The binder covered a surface of peptide deformylase from Thermosynechococcus vestitus that ran from an exposed strand edge, flanked by a nonpolar patch with an acidic rim, to a pocket between loops and a helix. The 65-residue minibinder met these features with its first strand, its second helix and its C-terminal loop, respectively.

Target sequence: MAASLAVEKKKLKNPPLQLHYLGDRVLRQPAKRVSKVDDSIRDIARKMLQTMYSADGIGLAAPQVGINKQILVIDIHPDDPEAEPLVMINPVIKDFSEELEVCQEGCLSIPGVYLEVRRPAMVEVSYKDEWGRPQVIMAGGLLARAIQHEIDHLTGVMFVDRVENQALLRHELKEHGFTASAVRPIAA

Starting binder sequence: MGVTFVFLMSRAQYLDPERRALGRLFLRWARAALEARGFSEAEIRRILRRTRRRMKRPVPTNPIL

Modelled complex:
Amino acid sequence: MAASLAVEKKKLKNPPLQLHYLGDRVLRQPAKRVSKVDDSIRDIARKMLQTMYSADGIGLAAPQVGINKQILVIDIHPDDPEAEPLVMINPVIKDFSEELEVCQEGCLSIPGVYLEVRRPAMVEVSYKDEWGRPQVIMAGGLLARAIQHEIDHLTGVMFVDRVENQALLRHELKEHGFTASAVRPIAA
Amino acid sequence: MGVTFVFLMSRAQYLDPERRALGRLFLRWARAALEARGFSEAEIRRILRRTRRRMKRPVPTNPIL
């Protein structure tokens, strides 16, 4: 099997990277391509995984920890020490299904807020792994949703920008210490 | 270039006829992608069988993405 980053799936007292929250400018900046996947990039990915596991998330994009690079990590089996996380560098969605699903989403950068988002049910994604190897994944279900959620962060998009129920969005944001002025709606 | 196929459902979703139909559509989509890449019929059947088995693996119900 491919080499592992060997990150333990546990909560650290002092996670190595600091989360940024809705309203922070860094979350809205387009992330830069990684020109070469090297030890420094792998070190970022390890720290992102450690930070993600410590915050009980299943996904994290580098902008959420203040790093303006096209790096994301996902682990949809965080309680399984034998399951390897997914690391995507310079990911590109090559195709979306016409079929859509509506599911609740939450984000480590918007604690406590869970709202329904409509997304394509399946995606095809090309990317580089943590060793710089070209990969393609065709994903459906939760993984497809997580990939799209994390790739959005790399273009400065937050899931609240895609929420259709505006009244519920404003209510839930206020209840958790956020304001609707931080949202950038993606609508026709 | 490696190609991976993953479609995951919760156990409740796997019993839902509409979700199973989406899973079958995914398998057709995956077959087309494998054919376009020149995989043999035997390889395609093996890959799709493994993909179908993995669809039953449980996933978190309210995850933080």

Nothing was tested in the laboratory; all structures and effects on binding were computed. Each step applied one or more swaps to the binder, starting from the best design so far.

## Step 1: V59A/I64R

The V59A/I64R pair was computed to be unfavorable and was dropped. A59 still touched target L142. R64 kept the backbone hydrogen bond to target I58 and added bonds to A55 and Y114, but lost isoleucine's contact with C107. A charge may have suited this largely nonpolar spot poorly, although neither swap was tested alone.

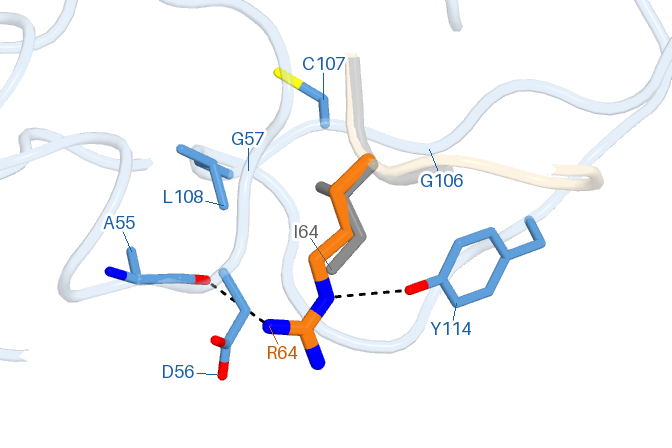
I64R, with the old side chain in gray, the new one in orange and target residues including A55, C107 and Y114 in blue. These views use one predicted model apiece and draw its polar contacts as dashes; the text follows the consensus of the predictions, so the two can differ.

## Step 2: L65I

L65I made no appreciable difference to the prediction, so leucine stayed. Its isomer likewise nestled among target I58, E105, R145, A146 and H149 and kept the backbone bond to G106.

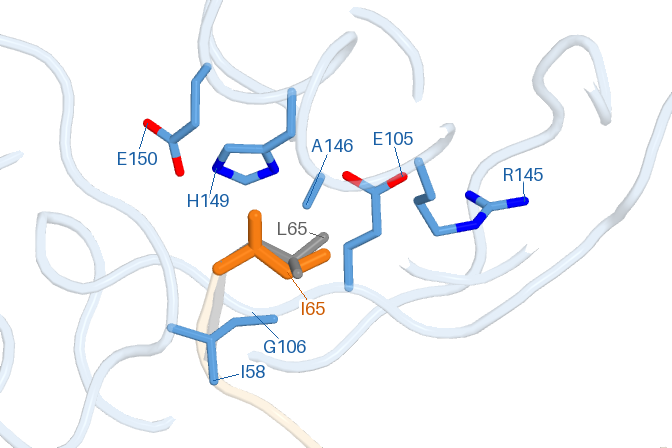
L65I among target I58, E105, R145 and H149.

## Step 3: R19K

R19K was computed to be neutral and was not adopted. Lysine, also positively charged, reproduced arginine's salt bridge to target E101.

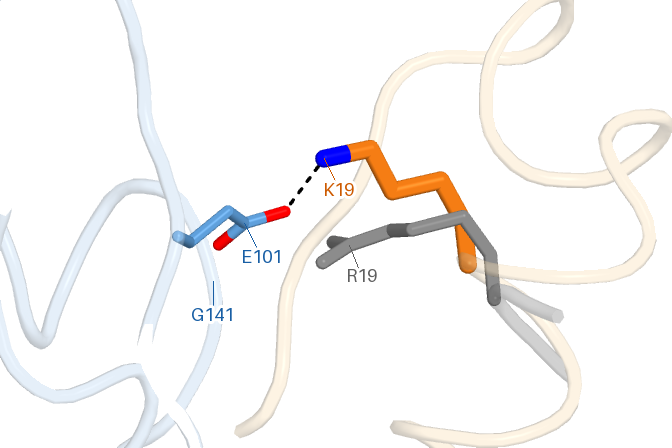
R19K with target E101 and G141.

## Step 4: L65Y

With L65Y, predicted binding was essentially unchanged, and leucine again remained. Tyrosine preserved the pocket contacts and also reached target L142, while binder V3 lost touch with target V136. The pocket apparently accepted a ring without rewarding it.

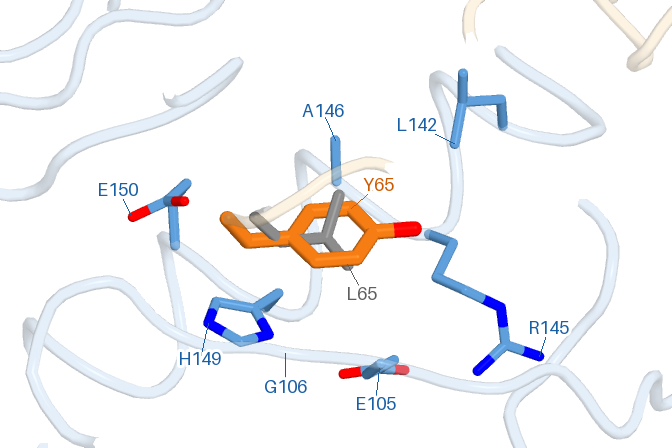
L65Y beside target E105, L142, R145 and H149.

## Step 5: T4I/L65K

Together, T4I/L65K were computed to be unfavorable and were discarded. I4 made the same contacts as threonine. K65, however, left the pocket to lie against target D56, and binder I64 shifted toward target E105, G106 and R145. This rearrangement suggested a reluctance to bury lysine's charge, though the pairing left the cause uncertain.

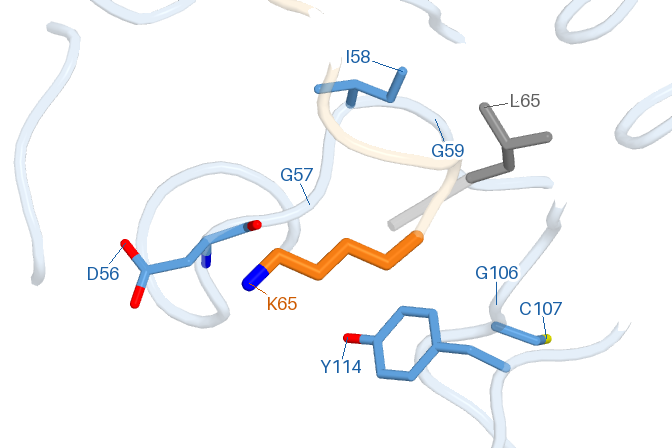
L65K with target D56, I58, G59 and G106.

## Step 6: L22E

The computed effect of L22E was unfavorable, and leucine was retained. It had rested against target E99, E101 and A121. Glutamate gave up those contacts and placed a negative charge near E101, probably causing repulsion.

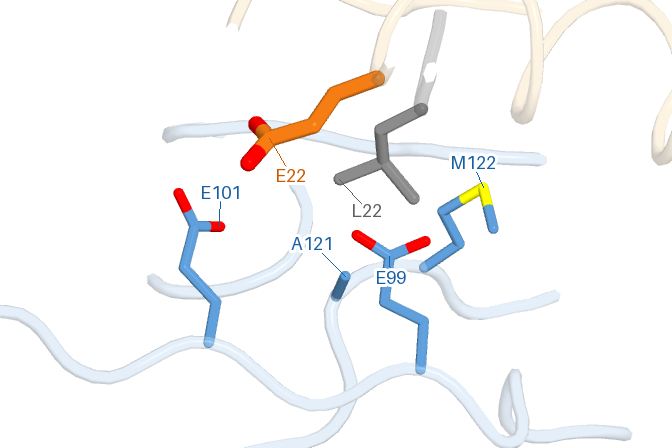
L22E near target E99, E101 and A121.

## Step 7: V3I

V3I was computed to be favorable and gave a new best design so far. Both residues leaned on target V136 from the binder's strand. Isoleucine has the same strand-friendly β-branching as valine, and its extra carbon may have covered V136 more fully.

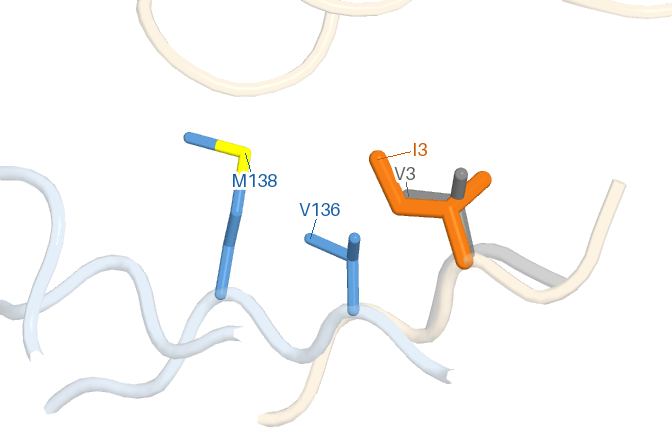
V3I alongside target V136 and M138.

## Step 8: F26V

F26V was computed to be strongly unfavorable and was rejected. Phenylalanine had reached from the helix across target M122, M138 and A139, whereas valine touched only M122. The binder's strand also lost backbone bonds from G2, T4 and V6 to target V136, M138 and G140, respectively. The ring therefore seemed both to fill the nonpolar patch and to support the adjacent strand pairing.

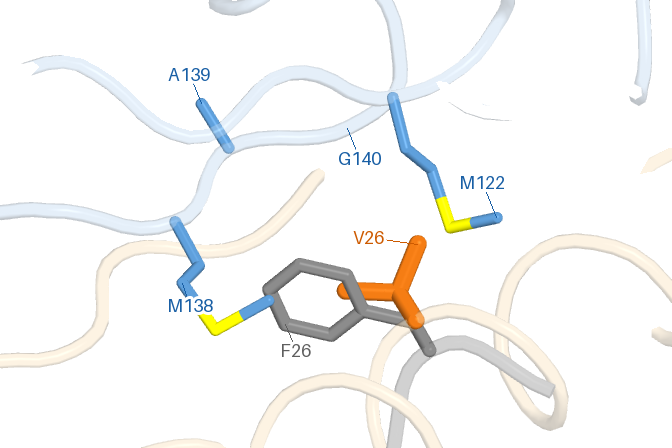
F26V with target M122, M138, A139 and G140.

## Step 9: I3W/A33W

The double swap I3W/A33W came out neutral in the calculation and was not kept. W3 only grazed target Q135 and V136, where isoleucine had sat against V136, and W33 met target M138 as alanine had. Binder G2 gained a backbone bond to target P134, so gains and losses may have cancelled.

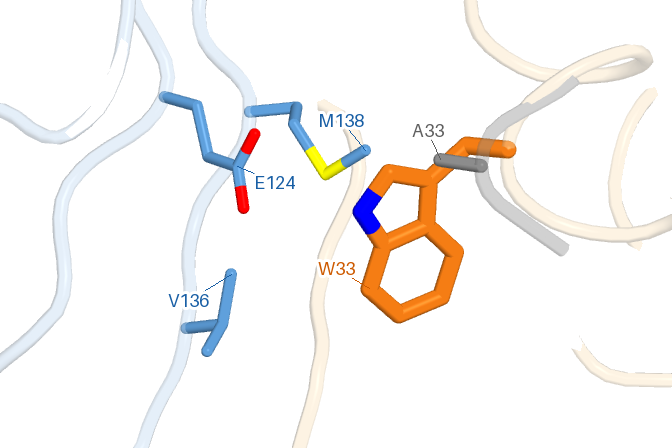
A33W near target E124, V136 and M138.

## Step 10: L22E

Applied to the design carrying I3, L22E was again computed to be unfavorable and was set aside. Leucine's contacts once more gave way to a like charge near target E101, supporting the idea of repulsion at this rim.

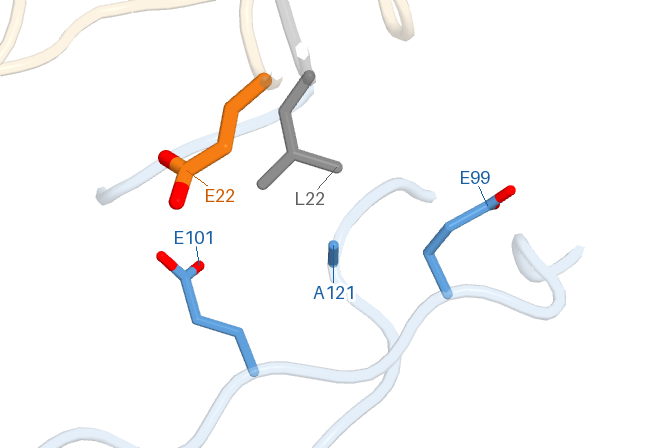
L22E beside target E99, E101 and A121.

## Step 11: L22M/L65V

The prediction for L22M/L65V was unfavorable, so both leucines stayed. M22 touched target E99 and A121 but not E101. The shorter V65 no longer reached target E105 or R145, although its backbone gained a hydrogen bond to H149. A looser fit at either site could have been responsible.

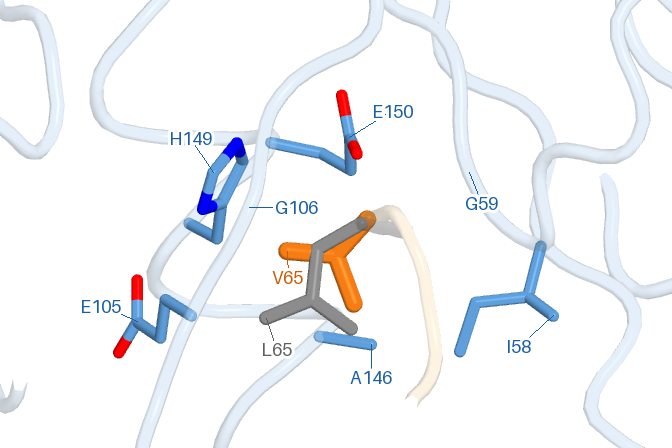
L65V among target I58, G106, A146 and H149.

## Step 12: L22Q

L22Q was computed to be unfavorable and went no further. Glutamine merely brushed target E99 and E101 and lost A121. Because it is uncharged, repulsion could not explain every result here; leucine's nonpolar bulk probably mattered in itself.

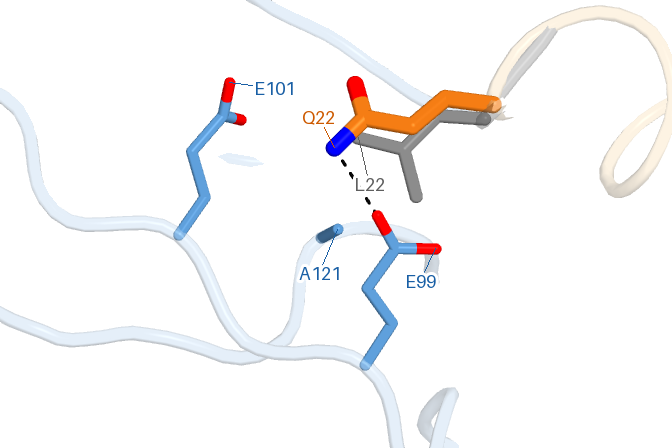
L22Q with target E99, E101 and A121.

## Step 13: P60I

P60I left modelled binding about level, and proline was kept. Isoleucine held the contact with target P78 but not I76. Nearby, binder N62 gained a hydrogen bond to target D56, while P63 traded target I58 and L142 for E105, apparently an even exchange.

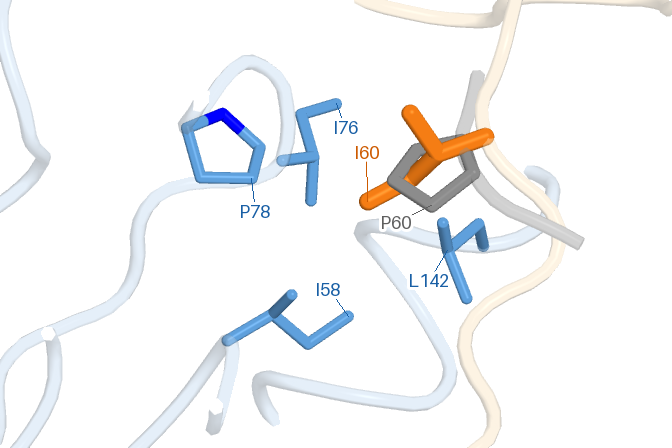
P60I near target I58, I76, P78 and L142.

## Step 14: V6K

V6K was computed to have little effect and was not carried forward. Lysine maintained valine's backbone bonds to target M138 and G140 and its contact with L143. This position seemed to act mainly through its backbone, with lysine's aliphatic stem perhaps standing in for valine.

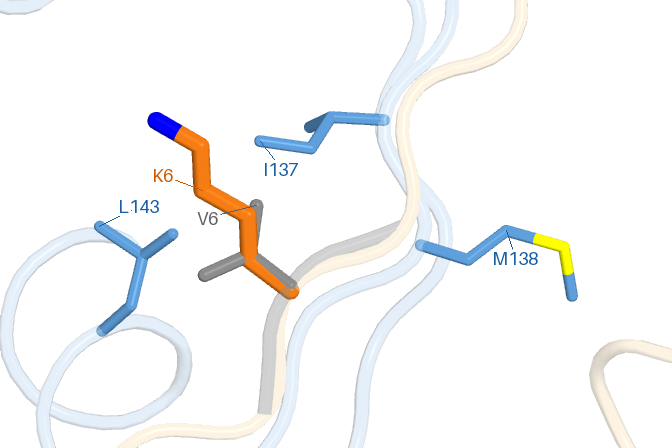
V6K alongside target I137, M138 and L143.

## Step 15: F5V

The F5V swap was computed to be favorable and joined I3 in the best design so far. Valine still touched target M138, which gained binder L34 as a neighbor and lost W29. Binder G2 added a backbone bond to target P134, and F26 reached target G140. The smaller, β-branched residue may have let strand and helix settle more closely onto the target.

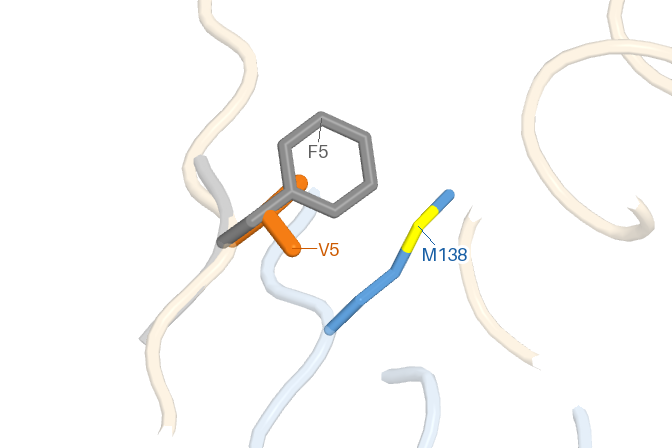
F5V beside target M138.

## Step 16: L8A/R19H

In combination, L8A/R19H were computed to be favorable, and both were carried forward. A8 gave up leucine's contact with target I76 but formed backbone bonds to G140 and L142, while binder V59 came against target I76 and L142. H19 replaced the salt bridge to target E101 with a hydrogen bond. The longer backbone pairing was a plausible source of the gain, but neither swap was isolated.

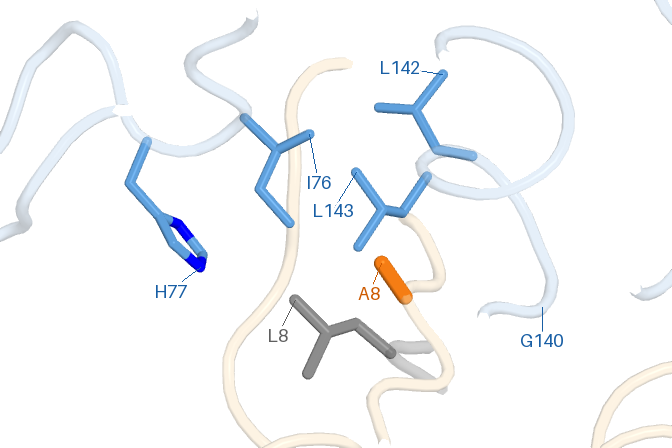
L8A with target I76, G140 and L142.

## Step 17: T61E

T61E was neutral in the prediction, so threonine remained. Neither residue made a lasting contact with the target from this loop position, which probably explained the indifference.

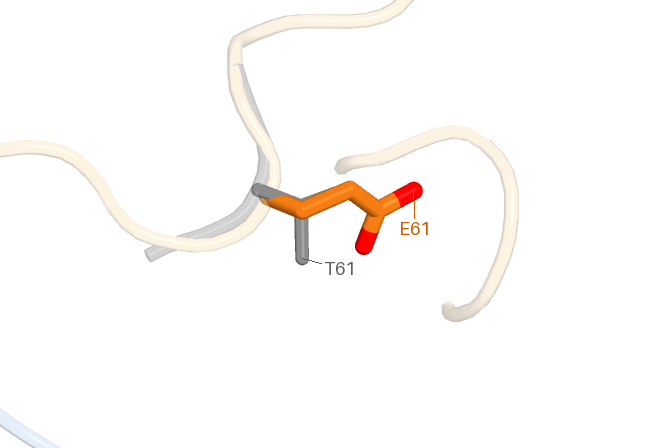
T61E, with no target residue near enough to be drawn.

## Step 18: F26I/P63W

The computed effect of F26I/P63W was strongly unfavorable, and the pair was dropped. I26 kept target M122 and A139 but lost M138 and G140, and binder L22 and L34 parted from target M122 and M138, respectively. W63 exchanged target I58 for R145 and a backbone bond to G106. The resemblance to F26V pointed to the missing phenyl ring, although a cost from tryptophan could not be excluded.

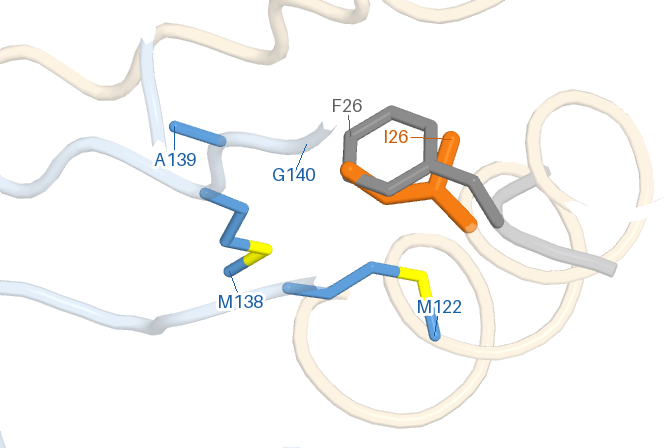
F26I with target M122, M138, A139 and G140.

## The resulting design and the target's preferences

The best design overall carried V3I/F5V/L8A/R19H. It was computed to be far more favorable than the start, with a confidently predicted interface.

Final binder sequence: MGITVVFAMSRAQYLDPEHRALGRLFLRWARAALEARGFSEAEIRRILRRTRRRMKRPVPTNPIL

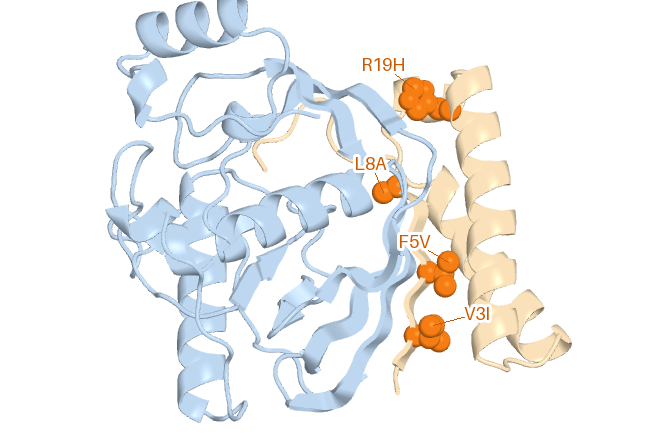
The final complex, with the target in pale blue, the binder in pale orange and side chains that differ from the start as orange spheres.

The predictions favored a binder strand whose backbone, at positions 2, 4, 6 and 8, paired with the target between P134 and L142. Isoleucine at 3 and valine at 5 suited target V136 and M138, and alanine at 8 was favored together with histidine at 19. On the helix, the preferred residues were an aromatic F26 over target M122 and M138 and a nonpolar L22 at the acidic rim, while every residue tried at 19 offered target E101 a hydrogen-bond donor. Binder W29 on the patch and the salt bridges from R37 and R57 to target E124 and D80 persisted but were never varied.

In the C-terminal loop, the predictions favored keeping I64 against target C107, L108 and Y114 and filling the pocket from position 65 with leucine, isoleucine or tyrosine. Positions 6, 60 and 61 tolerated the swaps tried. The changes to avoid were a smaller aliphatic residue at 26, above all, and an acidic or polar one at 22. On the weaker evidence of paired swaps, the predictions also disfavored positive charge at 64 or 65, and methionine at 22 combined with valine at 65.